Researcher: The binder covers a patch of the transcriptional regulatory protein tctD made of a helix face, a neighbouring loop and the start of another helix.

Target: MRILIAEDDSILADALTRSLRQGGYAVDHVKTGLEADSALCAQTFDLLILDLGLPRLPGHEVLRRLRARNSHLPVLILTASDSVDARVKGLDLGADDYMAKPFALAELEARVRALTRRGAGADAARRGRRLDGHPSRPAQLRPGRTNRLYQ

Starting minibinder: MPTPFEEAVEELGEAVREYRGSPELRRRVRPGDFDDLILRAAQLLREADPDSPEARAALSRYRQLVAELDEAERQ

Modelled complex:
């Protein structure tokens, strides 16, 4: 499993990389939207973690170009905006999931597991629709174990 | 007076110091168990003043702590 992280904040990208490598993923990192677009054209990945606030080429444009190439690569959007409008816009462009900063490690891990399991574009519909009989837990659950994140 | 980033780095430092001080804890605790503290500090850095000497010092400590955990993982 190979993940591309498109994030201009090197400290955050390093932290994400460490956490995901502990989860058994190979992780590549790029700092700009142009680098992300180039990497997506040149190499194969199993997940894109995409910050919308990238310099040079905005993250929305990276996603638009990716989908224009008929790629079904799972995309998790990271962004500082948690508005309904920003979430809807990203999902309308073909993102598979969305997570606002700040986020807990457990949230990240759960979404990455769900998206990499789906690798063929079979998304939350397979999993979320198939909560048959289970009291609840899986895709709907956000763990309450958020560390104290301060603003 | 300390920013949230500086406080998060202090919390990480306390955890790492305790880990290093206990050989028994090192066998039980994986380096990845610190990833939550690392990720929290990394996210708070955005709110720190990059020109603050205190924030720069905290960033240097953060990098040292992460490097120590990386070395422990390799062993």
């Amino acid at each position: 499993m190979r993940i591309l992280i498109a994030e201009d904040d090197s400290i955050l990208a390093d932290a994400l990389t460490r956490s995901l490598r502990q989860g058994g993923y190979a992780v590549d990192h790029v700092k700009t939207g142009l680098e992300a677009d180039s990497a997506l054209c040149a190499q194969t990945f199993d997940l894109l973690i995409l910050d919308l606030g990238l310099p040079r080429l905005p993250g929305h444009e990276v996603l638009r170009r990716l989908r224009a190439r008929n790629s079904h690569l799972p995309v998790l959007i990271l962004t500082a905006s948690d508005s309904v409008d920003a979430r809807v816009k990203g999902l309308d462009l073909g993102a598979d999931d969305y997570m606002a900063k700040p986020f807990a490690l457990a949230e990240l891990e759960a979404r990455v597991r769900a998206l990499t399991r789906r690798g063929a574009g079979a998304d939350a519909a397979r999993r979320g629709r198939r909560l048959d009989g289970h009291p609840s837990r899986p895709a709907q659950l956000r763990p309450g174990r958020t560390n104290r994140l301060y603003q | 007076m300390p920013t949230p980033f500086e406080e998060a780095v202090e919390e990480l430092g306390e955890a790492v110091r305790e880990y290093r001080g206990s050989p028994e804890l090192r066998r039980r605790v994986r380096p990845g168990d610190f990833d939550d503290l690392i990720l929290r500090a990394a996210q708070l850095l955005r709110e720190a003043d990059p020109d603050s000497p205190e924030a720069r010092a905290a960033l240097s400590r953060y990098r040292q702590l992460v490097a120590e955990l990386d070395e422990a993982e390799r062993q």

How do they meet?

Modeller: Every structure and outcome here is computed, with nothing measured at the bench. The binder's third and fourth helices lie along target Ile11, Ala15, Arg18, Ser19 and Gln22, and the third also reaches target Pro102, Phe103 and Leu105. Each step edits the incumbent, the best binder so far, and is compared with it.

Researcher: The first step is D35L. Binder Asp35, in the third helix, rests against target Ser19. What happens?

Modeller: Predicted binding is stronger, and this becomes the incumbent. Leu35 spreads across target Arg18, Ser19 and Gln22, although binder Glu73 loses its hydrogen bond to Gln22. Leucine probably covers the nonpolar parts of these side chains without the cost of burying a charge.

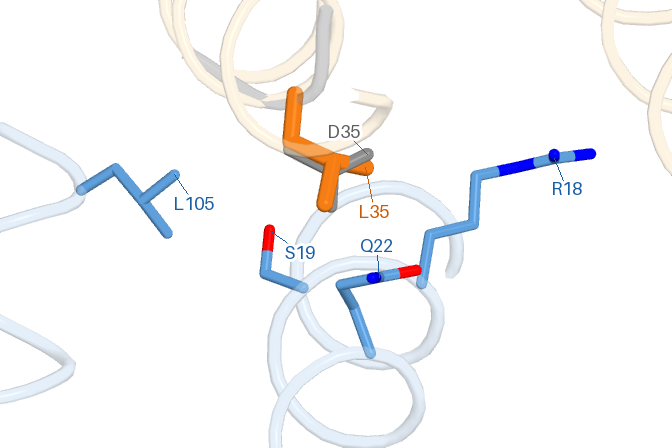
D35L beside target Arg18, Ser19, Gln22 and Leu105, with the old side chain gray, the new one orange and target residues blue. These views use one predicted model apiece and draw its polar contacts as dashes; the text follows the consensus of the predictions, so the two can differ.

Researcher: What about I38L+A42P+R46Y+Y62N? Binder Ile38 touches target Ala15, Ala42 and Tyr62 touch target Ile11, and Arg46 sits near the like-charged target Lys101.

Modeller: The set is predicted to destabilize the complex greatly, leaving no reliable placement for the binder. Proline may disrupt the third helix, and asparagine offers Ile11 less nonpolar surface, but no edit can be singled out.

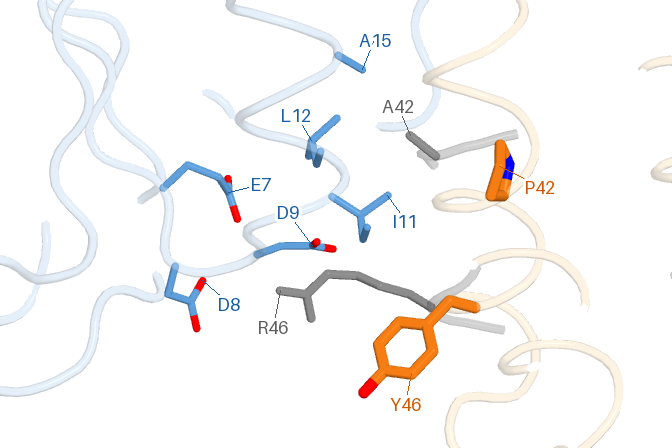
A42P and R46Y, overlaid on the earlier pose, near target Asp9, Ile11, Leu12 and Ala15.

Researcher: And Q43Y? Binder Gln43, in the third helix, touches target Pro102 and Phe103 and hydrogen-bonds to the Phe103 backbone.

Modeller: Predicted binding is much weaker. Tyr43 lies against target Lys101 and Pro102, losing both the Phe103 contact and the hydrogen bond. Glutamine's amide seems to anchor the binder to this loop in a way the ring cannot.

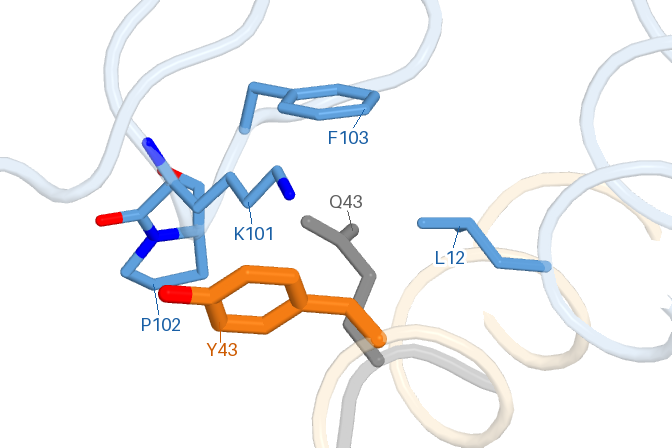
Q43Y with target Leu12, Lys101, Pro102 and Phe103.

Researcher: Take D36E+R46K+V66R+E73K. Binder Asp36 touches target Leu105, and Arg46 is near target Lys101. In the fourth helix, Val66 grazes target Asp14 and Arg18, and Glu73 grazes target Gln22.

Modeller: A large predicted destabilization follows, with the binder's position uncertain. The edits add positive charge near target Arg18 and keep it near Lys101, so repulsion is plausible, though their effects can't be separated.

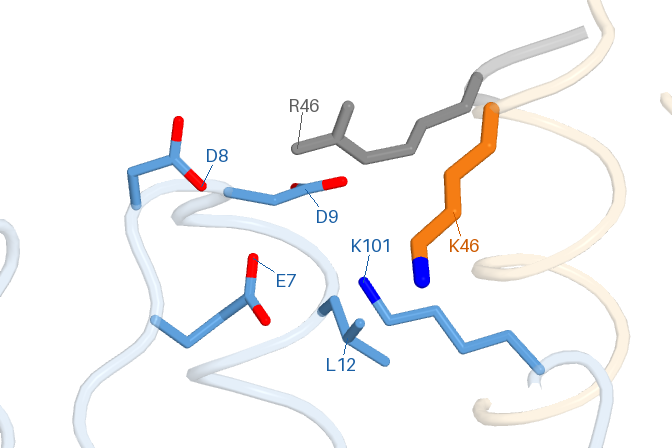
R46K, superimposed on the earlier pose, near target Glu7, Asp8, Asp9, Leu12 and Lys101.

Researcher: How does Y19H+R30E+R46A+E73A fare? Binder Tyr19 and Arg30, in the first and second helices, have no lasting target contact. Arg46 is still near target Lys101, and Glu73 skims target Gln22.

Modeller: These edits are predicted to stabilize the complex, and all are carried forward. None of the new residues touches the target consistently. Removing Arg46 may relieve repulsion from Lys101, but the gain belongs to the set as a whole.

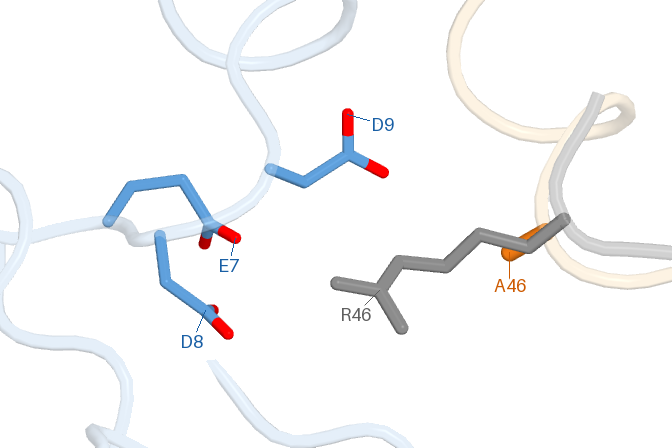
R46A near target Glu7, Asp8 and Asp9.

Researcher: Next is D70F. Binder Asp70, in the fourth helix, forms a salt bridge with target Arg18.

Modeller: Predicted binding weakens sharply, and no dependable pose emerges. Phenylalanine cannot pair with arginine's charge, which suggests the salt bridge helps hold this helix on the target.

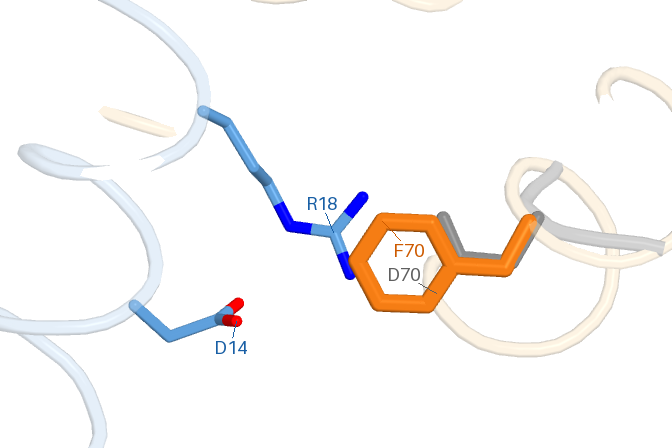
D70F, overlaid on the earlier pose, with target Asp14 and Arg18.

Researcher: What does L35K do? Binder Leu35 covers target Arg18, Ser19 and Gln22.

Modeller: It is predicted to destabilize the complex substantially. Lys35 keeps Ser19 and reaches target Leu105 and Glu109, forming a salt bridge with the latter, but leaves Arg18 and Gln22. The new charge pair apparently doesn't repay the lost packing.

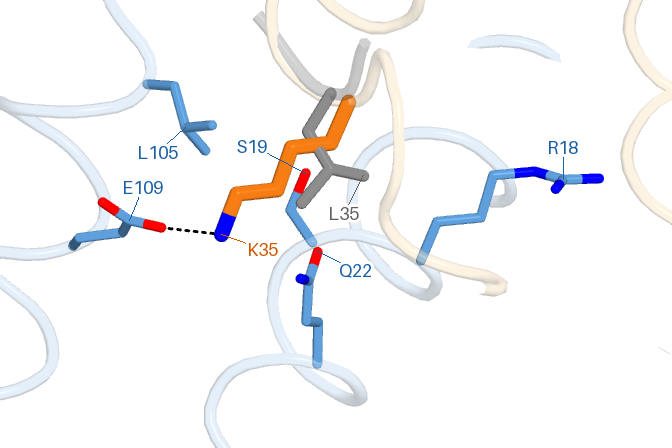
L35K among target Arg18, Ser19, Gln22, Leu105 and Glu109.

Researcher: And Q43W? Binder Gln43 still touches target Pro102 and Phe103, with its hydrogen bond to the backbone.

Modeller: Here predicted binding is weaker, by less than with tyrosine. Trp43 touches target Leu12, Thr79, Lys101, Pro102 and Phe103, but the hydrogen bond is gone. Binder Ala46 gains contact with target Asp9 and Leu59 with target Ile11, while Leu45 leaves Ile11. Broader packing may partly compensate for the missing bond.

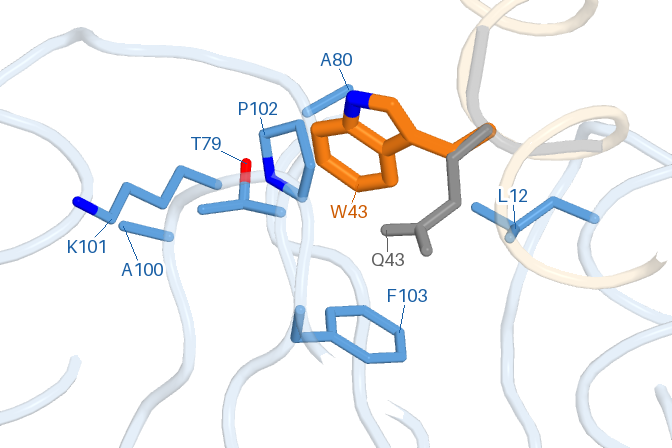
Q43W with target Leu12, Thr79 and the stretch from Ala100 to Phe103.

Researcher: Consider P31R. Binder Pro31, in the second helix, only brushes target Gln22.

Modeller: The complex is predicted to be more stable, so Arg31 joins the incumbent. It too only brushes Gln22, but binder Glu30 gains a backbone hydrogen bond to that residue. A local backbone adjustment may be involved, though the contacts don't show what arginine itself supplies.

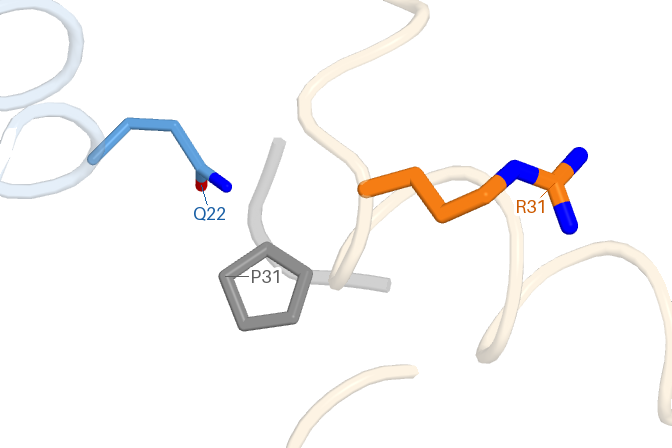
P31R near target Gln22, with the old binder superimposed on the new pose.

Researcher: What about L35Y, replacing the binder leucine that lies over target Arg18, Ser19 and Gln22?

Modeller: Far weaker binding is predicted. Tyr35 touches the same residues, so the contacts alone don't explain it. A large, flat ring may fit this spot less well than leucine's compact branch.

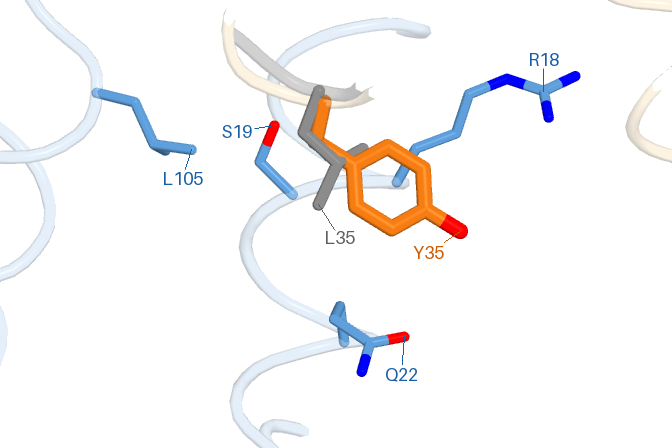
L35Y against target Arg18, Ser19, Gln22 and Leu105.

Researcher: Now V29I+G32P+L39V+V66I. Binder Val29, in the second helix, and Gly32, in the following loop, graze target Gln22. Leu39, in the third helix, touches target Ala15, Phe103 and Leu105, and Val66 skims target Asp14 and Arg18.

Modeller: Together they are predicted to destabilize the complex markedly. Ile29 and Pro32 fall away from Gln22, and binder Glu30 loses its hydrogen bond there. Val39 keeps Ala15 and Leu105 but misses Phe103, Ile66 remains marginal, and binder Ala42 gains target Leu12. The shorter side chain at 39 or a stiffened loop could each contribute.

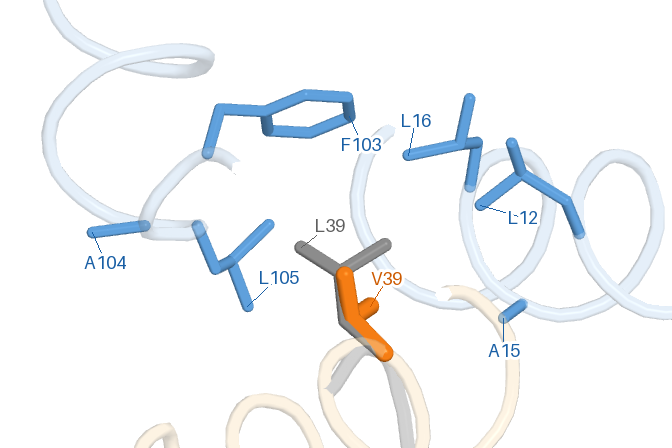
L39V with target Leu12, Ala15, Leu16, Phe103 and Leu105.

Researcher: And R31E+I38L+L39A+Y62K? Binder Arg31 brushes target Gln22, Ile38 touches target Ala15, Leu39 spans target Ala15, Phe103 and Leu105, and Tyr62 meets target Ile11.

Modeller: Predicted binding is much weaker, with no trustworthy arrangement of the chains. Alanine probably leaves a hollow in the nonpolar centre, and lysine brings charge beside Ile11, but their shares are unknown.

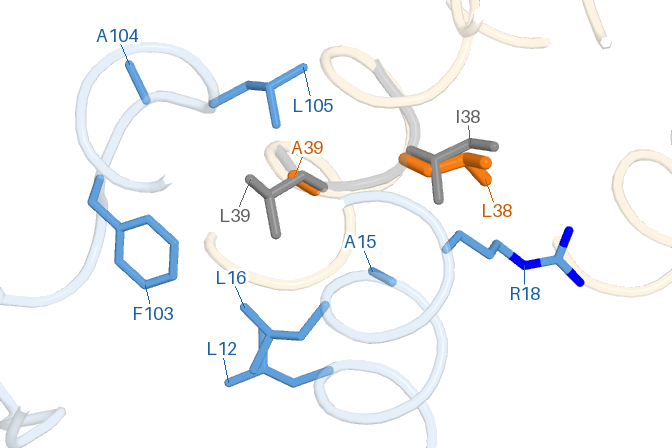
L39A and I38L, overlaid on the earlier pose, near target Ala15, Leu16, Arg18, Phe103 and Leu105.

Researcher: How about R31Q+L35Y+L59E+R63Q? Binder Arg31 brushes target Gln22, and Leu35 covers target Arg18, Ser19 and Gln22. Leu59 and Arg63, in the fourth helix, lightly touch target Ile11.

Modeller: The prediction is a much less stable complex. Gln31, Tyr35 and Gln63 keep their predecessors' contacts. Glu59 presses against Ile11 as binder Leu45 leaves it, and binder Ala46 meets target Asp9. L35Y alone brings a large predicted loss, so it may suffice here.

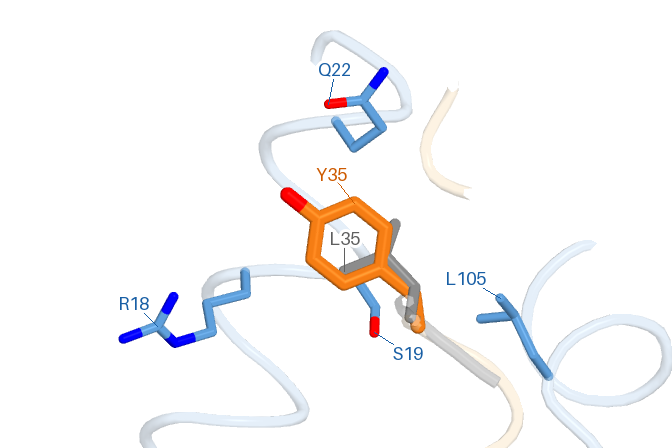
L35Y beside target Arg18, Ser19, Gln22 and Leu105.

Researcher: Take E30A+L35D+L39V+Q75R. Binder Glu30 has the backbone hydrogen bond to target Gln22, and Leu35 covers target Arg18, Ser19 and Gln22. Leu39 touches target Ala15, Phe103 and Leu105, while Gln75, at the binder's tail, has no regular partner.

Modeller: Predicted binding drops a long way. Ala30 only skims Gln22, Asp35 touches just Ser19, and Arg75 stays free. Val39 keeps leucine's partners and adds target Leu16, while binder Ala42 gains target Leu12. Undoing D35L probably contributes, and with Phe103 retained, valine's role is unclear.

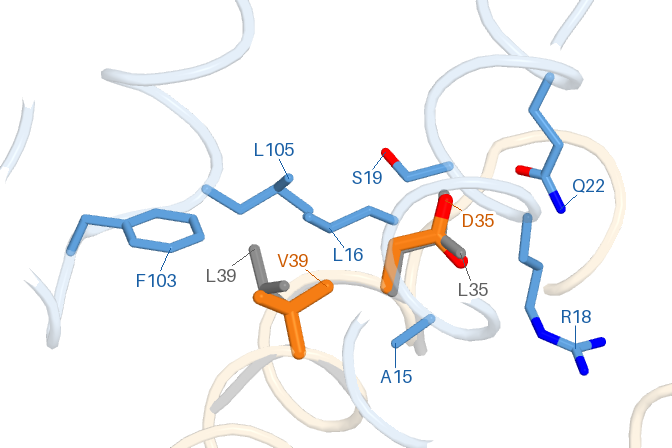
L39V and L35D with target Ala15, Leu16, Arg18, Ser19, Gln22, Phe103 and Leu105.

Researcher: What happens with I38K? Binder Ile38, in the third helix, sits against target Ala15.

Modeller: This edit is predicted to destabilize the complex severely. Lys38 loses Ala15 and brings its positive charge close to target Arg18. Binder Ala42 gains target Leu12 and Leu44 gains target Pro102, but repulsion and lost nonpolar packing likely outweigh that.

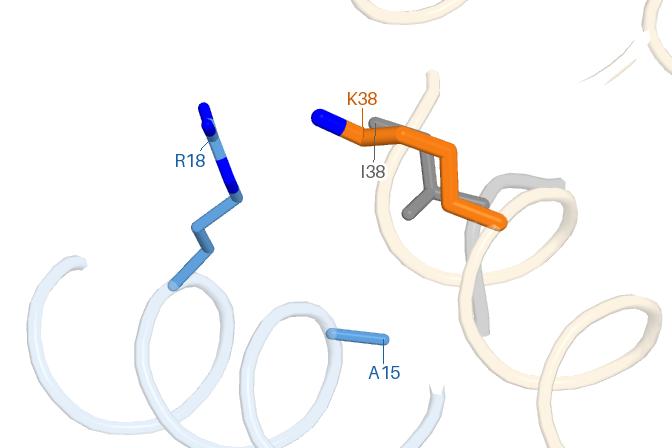
I38K near target Ala15 and Arg18.

Researcher: And R31M? Binder Arg31 has only its light contact with target Gln22.

Modeller: Predicted binding is far weaker, and the pose becomes uncertain. Such a slight contact doesn't explain this. It does suggest that the gain from P31R involves more than removing proline, perhaps arginine's charge or polarity.

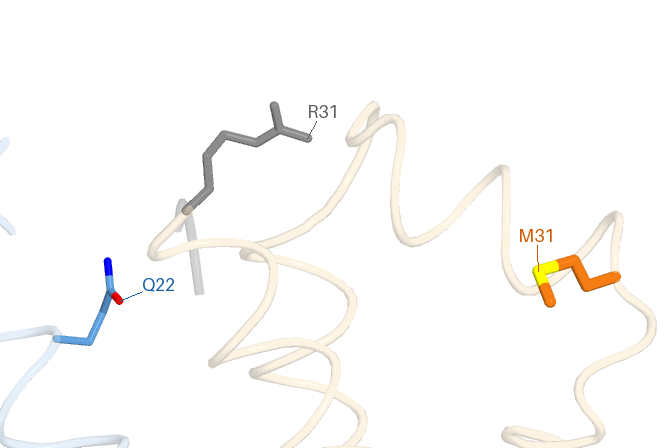
R31M, superimposed on the earlier pose, near target Gln22.

Researcher: Which design comes out best overall?

Modeller: The incumbent carrying Y19H+R30E+P31R+D35L+R46A+E73A. Its predicted binding is much stronger than the starting design's, and its interface is modelled with confidence.

Final sequence: MPTPFEEAVEELGEAVREHRGSPELRRRVERGDFLDLILRAAQLLAEADPDSPEARAALSRYRQLVAELDEAARQ

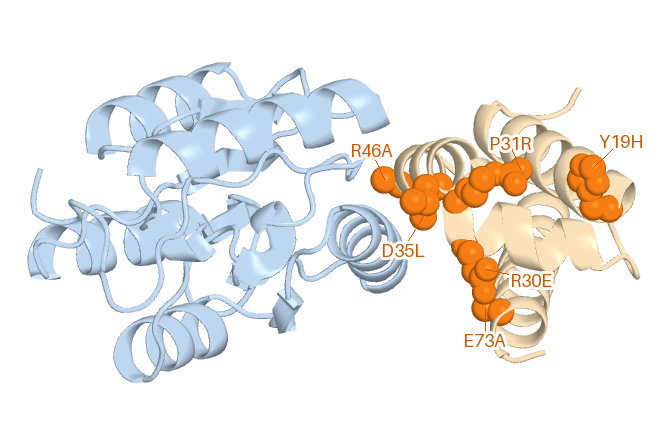
The final complex, with the target pale blue, the binder pale orange and the side chains that differ from the start as orange spheres.

Researcher: So what does this target want from a binder?

Modeller: The predictions favor a nonpolar helical face with well-placed polar anchors. Binder position 35 wants leucine over target Arg18, Ser19 and Gln22, and position 38 suits a nonpolar residue such as isoleucine against target Ala15. Binder Leu39 spans target Ala15, Phe103 and Leu105, Asp36 also meets Leu105, and Ala42, Leu45 and Tyr62 surround target Ile11, though none of these is edited alone.

The favored anchors are binder Gln43, bonded to the target's Phe103 backbone, and binder Asp70, paired with target Arg18. Arginine is preferred at binder position 31, where it accompanies Glu30's backbone hydrogen bond to target Gln22.

The predictions argue against charged residues or tyrosine at binder position 35, lysine at 38, methionine at 31, and aromatic rings in place of Gln43 or Asp70. More tentatively, they discourage shrinking Leu39, putting proline in the third helix, and placing positive charge near target Lys101.